The target is a DUF465 domain-containing protein from Terriglobus, possibly just one domain of it: MQKPAKVQDKYYLKSLHEEIALFDRKLAHLAKYEVFASEAERDAAIGKMETKRATLARTAQKLVEDGIEFHPSELPRSLRTQTESTENANIA

The starting design is a 63-residue minibinder: SPEEMQAERKKRLEQLETADEDGEKRILADFRKKVEKNLADDPEMKEFFTQRIDGLEKLLSPN

Predicted starting complex, target first:
Amino acid sequence: MQKPAKVQDKYYLKSLHEEIALFDRKLAHLAKYEVFASEAERDAAIGKMETKRATLARTAQKLVEDGIEFHPSELPRSLRTQTESTENANIA
Amino acid sequence: SPEEMQAERKKRLEQLETADEDGEKRILADFRKKVEKNLADDPEMKEFFTQRIDGLEKLLSPN
């Protein structure tokens, strides 16, 4: 069949979260252990991974906005640090 | 089943955390073989997981 509808969407969001978490761990490893010939090469490698992670995050956000559910334990750390409780704290 | 294959994919992603470039290729090639074998009777989900592998190979490339 041409389209796996809701089953694919749940697996897709889970897959995106797992890939973001992979890049979180690769970036942490790069910062701690990787040796580069220059600071410019290090910054370029980091920037490429961060760009790829950001693209994955945008795609995952669109699925969440469309109502696709995910287990909170699947949320990668980099997305948790971007999450703010502005609505919960907006009582003045 | 697709659930088992998603769990296997998660395991493979954990292995990719510390793999070098040759290890990444081996891990993904092995996973592709499992998808072809274990989902042979489910072409819809076989294609889905194959597309996830293809996308992951592009993400891991140096460009």

The site is helical. On the target it runs from the aromatic Y11 and Y12, past S15 and the acidic E18 and E19, to the nonpolar L22 and F23 and the basic R25 and K26, with K48, K52 and L56 further along the chain. The binder meets it mainly through helices 1 and 3. All structures and binding effects here are computed predictions, not experimental measurements. Each candidate is built on the best design so far, called the template, and compared with it.

## Candidate 1: F48M

F48, in binder helix 3, rests against target Y11 and Y12. Think of F48M as a large downgrade to predicted binding. The candidate has no reliable bound pose, so the starting design remains the template. This particular sequence may depend on ring-to-ring packing with the tyrosines, but there are no new contacts to confirm that.

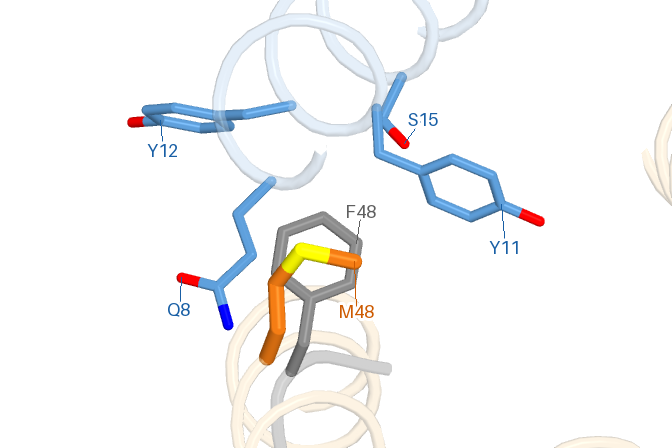
F48M beside target Q8, Y11, Y12 and S15, with the old side chain in gray, the new one in orange and target residues in blue. The close-ups each come from a single predicted structure, whose polar contacts are dashed; only those that persist from model to model count as bonds in the text.

## Candidate 2: L56M

Binder L56, also in helix 3, lies against target E19. Assuming the binder acquires L56M, the complex is expected to be much less stable. The binder can no longer be placed with confidence, and the substitution is dropped. Branched leucine may hold a shape here that the more flexible methionine does not.

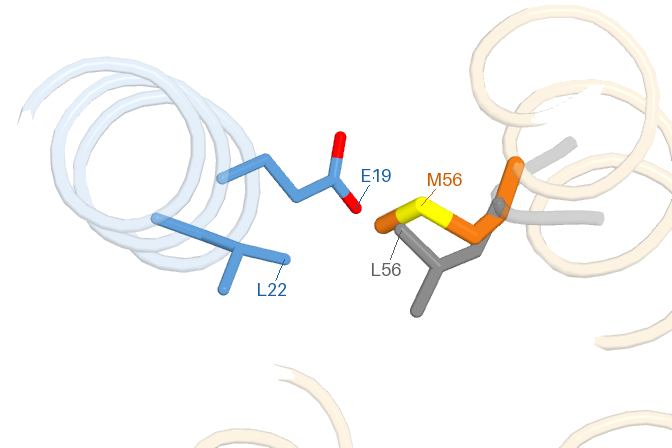
L56M with target E19 and L22.

## Candidate 3: L13Q/E24G/L56F

Each binder helix receives a substitution. In the template, L13 touches target E18, E24 forms a salt bridge with target K26, and L56 touches target E19. In silico, this candidate's affinity falls far below the template's, and it is discarded. No dependable pose emerges. Lost nonpolar packing at 13, a helix-loosening glycine at 24 or crowding at 56 could each contribute.

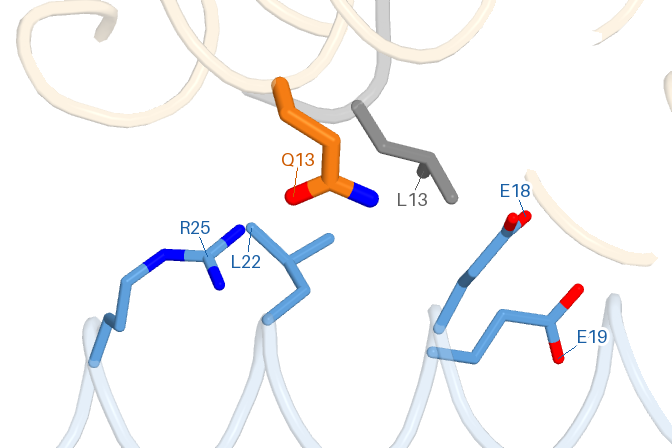
L13Q with target E18, E19, L22 and R25, the candidate overlaid on the earlier design's pose.

## Candidate 4: R9T

R9, in binder helix 1, hydrogen-bonds to target S15, lies along S15 and E19, and forms salt bridges with E18 and E19. My read on R9T is that it probably makes no real difference to predicted affinity. Threonine only grazes S15 and E18, while binder L13 gains contact with E19. That packing may help offset the lost charge pairing in this background. The template keeps R9.

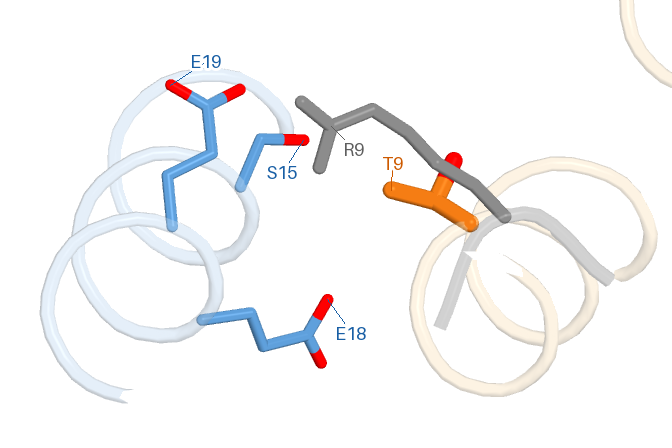
R9T with target S15, E18 and E19.

## Candidate 5: E3D/L13V/E44N

In binder helix 1, E3 has a backbone hydrogen bond to target Y11 and L13 touches target E18. E44, in helix 3, has no lasting target contact. Versus the template, this candidate is predicted to be much the weaker binder, and it is set aside. Its placement is uncertain. Valine is shorter than leucine and less suited to a helix, which makes L13V a plausible cause, though it is not tested alone.

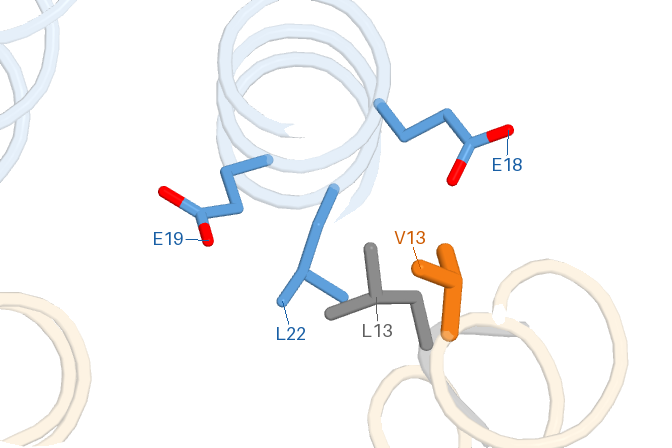
L13V with target E18, E19 and L22.

## Candidate 6: E24T

E24, in binder helix 2, pairs its charge with target K26. Think of E24T as a neutral substitution for modelled binding. T24 makes no steady contact, and the backbone hydrogen bond from binder P62 to target K48 also disappears. The salt bridge seems dispensable, as ion pairs that compete with water often are. The template is unchanged.

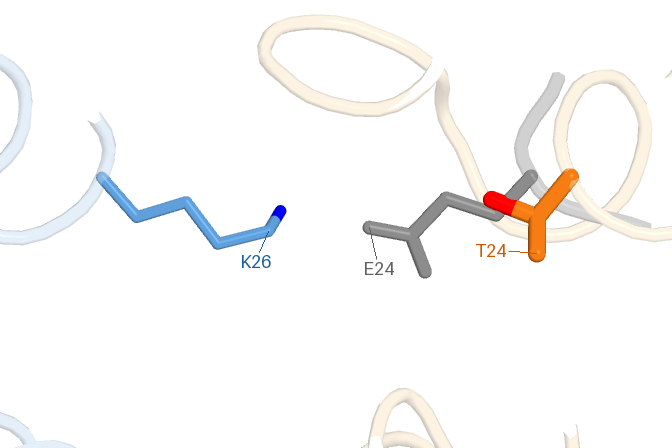
E24T with target K26.

## Candidate 7: E3V

Binder E3, near the start of helix 1, meets target Y11 through a backbone hydrogen bond. With E3V in the binder, the complex is predicted to be about as stable as before. Valine merely brushes Y11, which suggests that the original bond contributes little. The substitution is not carried forward.

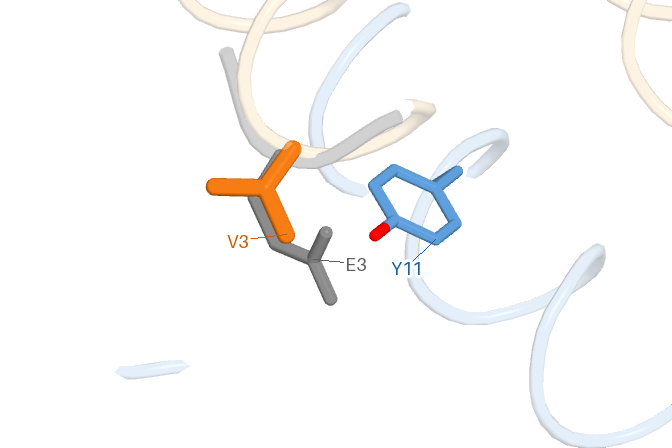
E3V with target Y11.

## Candidate 8: L13R/E14R/S61N

Binder L13 sits against target E18, its helix 1 neighbor E14 has no steady partner on the target, and loop residue S61 makes a backbone hydrogen bond to target K52. Computed affinity declines sharply relative to the template, which stays in place. There is no trustworthy pose to inspect. The adjacent arginines might repel target R25, or the loss of leucine packing might matter, but the effects cannot be separated.

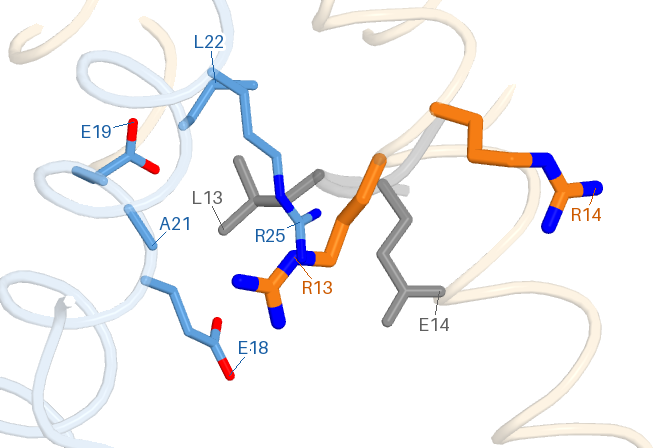
L13R and E14R with target E18, E19, A21, L22 and R25.

## Candidate 9: S61R

S61, in the binder's terminal loop, has a backbone hydrogen bond to target K52. I read the prediction for S61R as probably no real change in affinity. R61 keeps that bond, and binder R9 adds one to the backbone of target S15. A contact made through the backbone plausibly cares little about the side chain. S61 stays in the template.

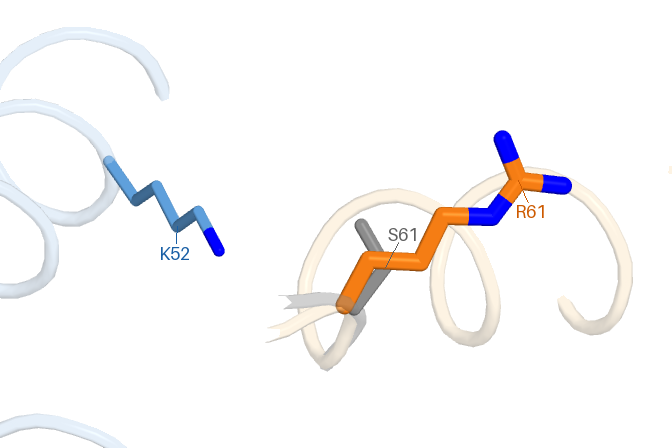
S61R with target K52.

## Candidate 10: E3D/E14D/F49Y

Binder E3 has its backbone hydrogen bond to target Y11, while E14 in helix 1 and F49 in helix 3 make no persistent target contact. Versus the template, this candidate is probably the stronger binder, as modelled, and it becomes the new template.

D14 forms a salt bridge with target R25, whereas D3 and Y49 have no steady hold on the target. Binder R9 gains a hydrogen bond to the backbone of target S15, and binder L60 reaches target F23. Binder P2 leaves target Y11, and binder Q6 loses its hydrogen bonds to target S15 and E18. The shorter acid at 14 may position its charge better for R25, although any of the substitutions could be responsible.

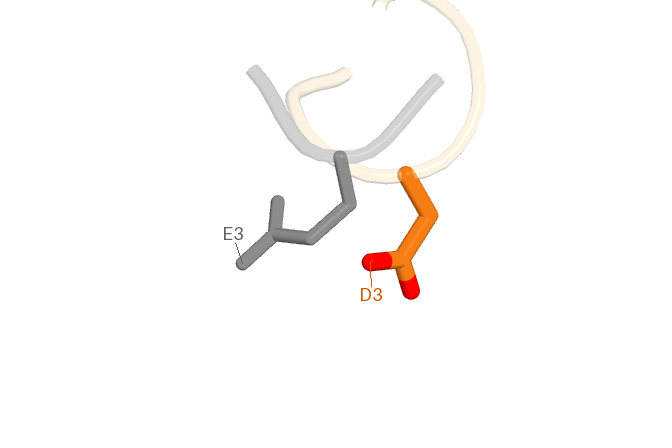
E3D with the old binder overlaid on the new pose, and no target residue near enough to draw.

## Candidate 11: Q6V/E24Y/L59I

Binder Q6, in helix 1, now only skims target Y11 and K14, and E24 pairs with target K26. L59, in helix 3, lies against target K52 and L56, with a backbone hydrogen bond to K52. Think of this combination as a downgrade to predicted binding. V6 and Y24 have no steady target contacts, while I59 keeps the leucine's contacts and adds target F23. The losses at 6 and 24 may together outweigh that addition. None of these substitutions is kept.

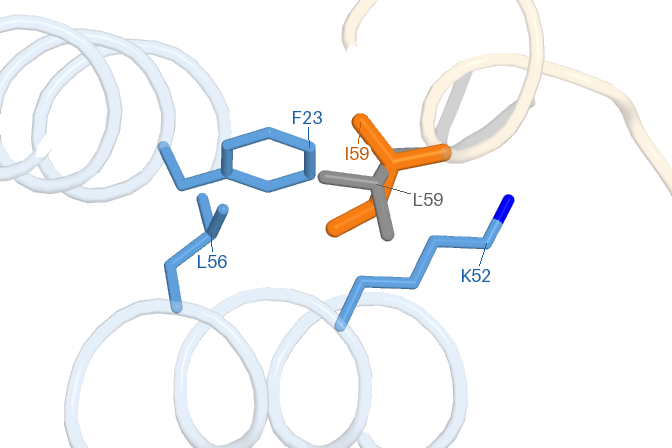
L59I with target F23, K52 and L56.

## Candidate 12: G55Q

G55, in binder helix 3, has no regular contact with the target. Assuming the binder acquires G55Q, the complex is expected to be more stable, so the substitution joins the template. Q55 lightly touches target L56, and binder M45 settles against target Y11. With so little direct contact, the benefit may come from a firmer helix 3, since glutamine favors a helix far more than glycine does.

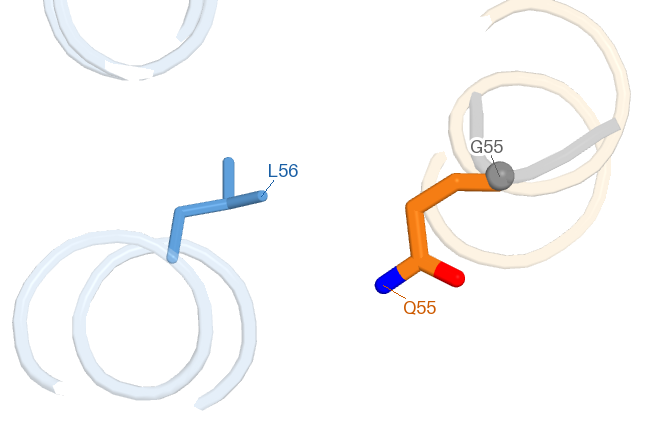
G55Q with target L56.

## Candidate 13: F48M

Binder F48 still rests on target Y11 and Y12, now in a template carrying E3D/E14D/F49Y/G55Q. In silico, the F48M candidate's affinity improves over the template's, and M48 is carried forward.

Methionine keeps contact with the tyrosines. Binder D3 gains a hydrogen bond to target Y11, and binder Q6 meets target K14 and hydrogen-bonds to S15, while binder L60 lets go of target F23 and K26. A flexible side chain may let this end of the interface seat more closely. The same substitution fares very poorly in candidate 1, so its effect evidently depends on the surrounding sequence, perhaps on the changes in helix 3.

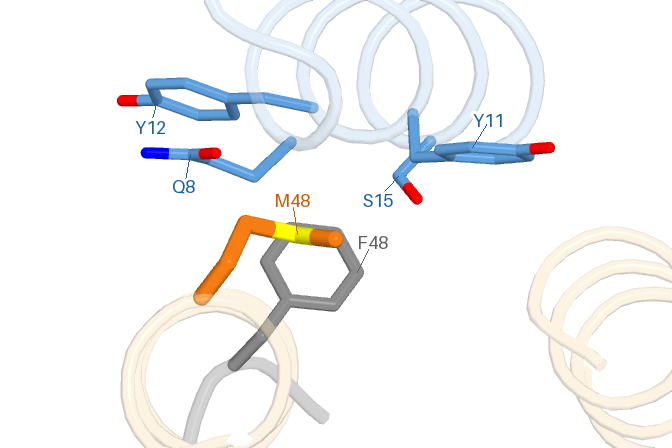
F48M with target Q8, Y11, Y12 and S15.

## Candidate 14: R9Y/E47Q/M48F

Binder R9 lies along target S15 and E19 and forms salt bridges with E18 and E19. In helix 3, E47 has no steady target contact and M48 touches target Y11 and Y12. My read on this set is a probable loss in predicted affinity, so the template stands.

Y9 keeps the packing and hydrogen-bonds to E19 but cannot form salt bridges. Q47 remains unengaged, and F48 meets the same tyrosines. The binder also loses the Q6 hydrogen bond to target E18, L13 contact with target L22 and R52 contact with target S15. Both removing the charge at 9 and reversing F48M may contribute.

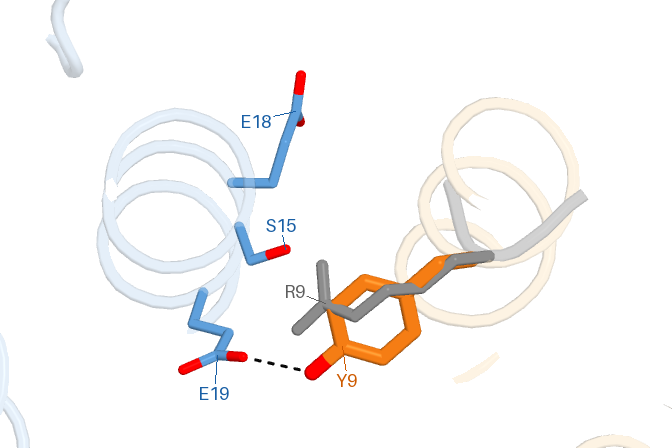
R9Y with target S15, E18 and E19.

## Candidate 15: Q6E

Binder Q6 lies against target Y11 and K14 and hydrogen-bonds to S15 and E18. Versus the template, Q6E is predicted to give a far weaker binder, and it is rejected. E6 puts a negative charge close to target E18. Binder P2 loses its packing and D3 its hydrogen bond at target Y11, and R9 no longer rests on target S15, although L60 regains target F23 and K26. Glutamate is nearly the same size as glutamine, so charge repulsion and the loss of a hydrogen-bond donor are the likely causes.

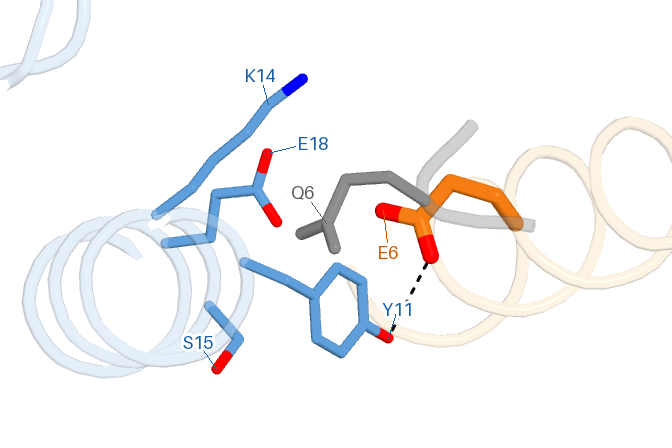
Q6E with target Y11, K14, S15 and E18.

## Candidate 16: Q6L/E17D/E24D

Binder Q6 engages target Y11, K14, S15 and E18. E17, later in helix 1, lies against target R25 and forms a salt bridge with it, and E24 pairs with target K26. Think of these substitutions as a major downgrade to modelled binding. No convincing pose is found, and the template is retained. Leucine cannot make glutamine's side-chain hydrogen bonds, and the shorter acids may fall short of their partners, but the share of each is unknown.

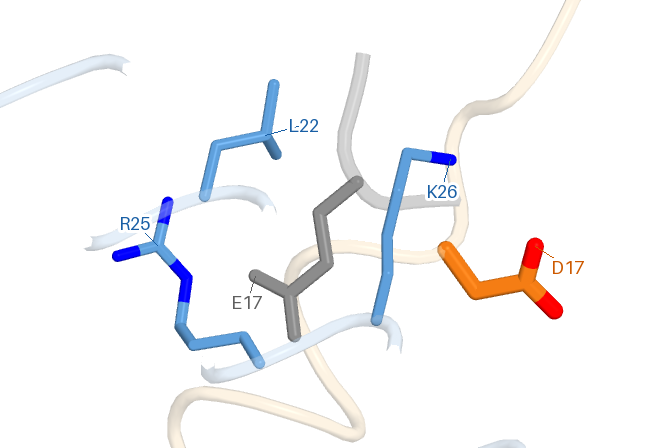
E17D with target L22, R25 and K26, the candidate overlaid on the earlier design's pose.

## Candidate 17: R9I

Binder R9 contacts target S15 and pairs its charge with E18 and E19. If the binder takes on R9I, the complex is expected to be less stable, so R9 stays. Isoleucine makes only glancing contact with S15 and E19. The binder also loses the Q6 hydrogen bond to target E18, L13 packing against target L22 and the L16 backbone hydrogen bond to target K26. Since R9T is neutral in the starting design, lost charge is not a full explanation. This template may rely more on arginine to align helix 1, or this polar patch may accept threonine more readily than isoleucine.

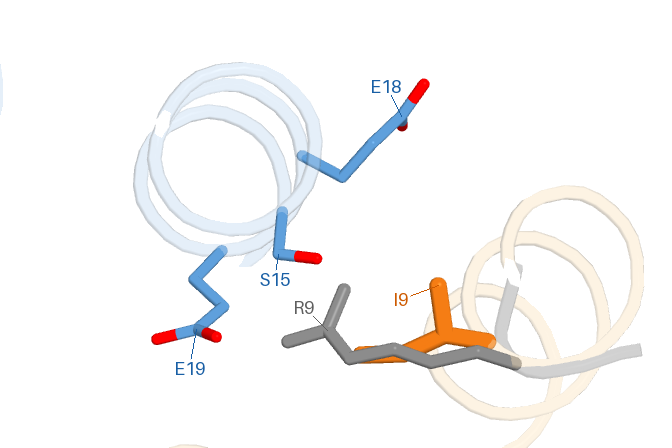
R9I with target S15, E18 and E19.

## The final design and what the target wants

The best design is candidate 13, which carries E3D/E14D/F48M/F49Y/G55Q and is predicted, with a confident interface, to bind far better than the start: SPDEMQAERKKRLDQLETADEDGEKRILADFRKKVEKNLADDPEMKEMYTQRIDQLEKLLSPN

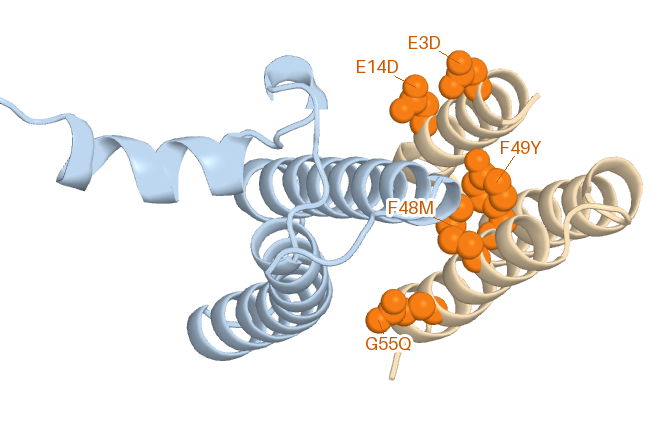
The whole final complex, with the target in pale blue, the binder in pale orange and side chains that differ from the start as orange spheres.

Along binder helix 1, the predictions favor side chains that follow the target's changing chemistry. Position 6 suits a neutral hydrogen-bonding glutamine facing target S15 and E18, and position 9, in the final background, suits arginine facing E18 and E19. Leucines at 13 and 16 cover target L22, and acids at 14 and 17 pair with target R25. Support for 13, 14 and 17 comes only from contacts and combined substitutions, and for 16 from contacts alone.

Along helix 3, the predictions favor nonpolar packing at 48 against target Y11 and Y12, with methionine preferred only in the later background. They also favor glutamine over glycine at 55 and leucine at 56. In the final model, binder E44 and M45 meet target Q8, R52 spans target Y12, S15 and L16 while pairing with E19, and L59 rests against target K52 and L56.

Binder positions 3, 24 and 61 each tolerate the single substitution tried in the starting design. The predictions argue against an acid at 6, isoleucine at 9, methionine at 56 and, less certainly, replacing L13. They also favor retesting a substitution once the template changes, because its effect can reverse.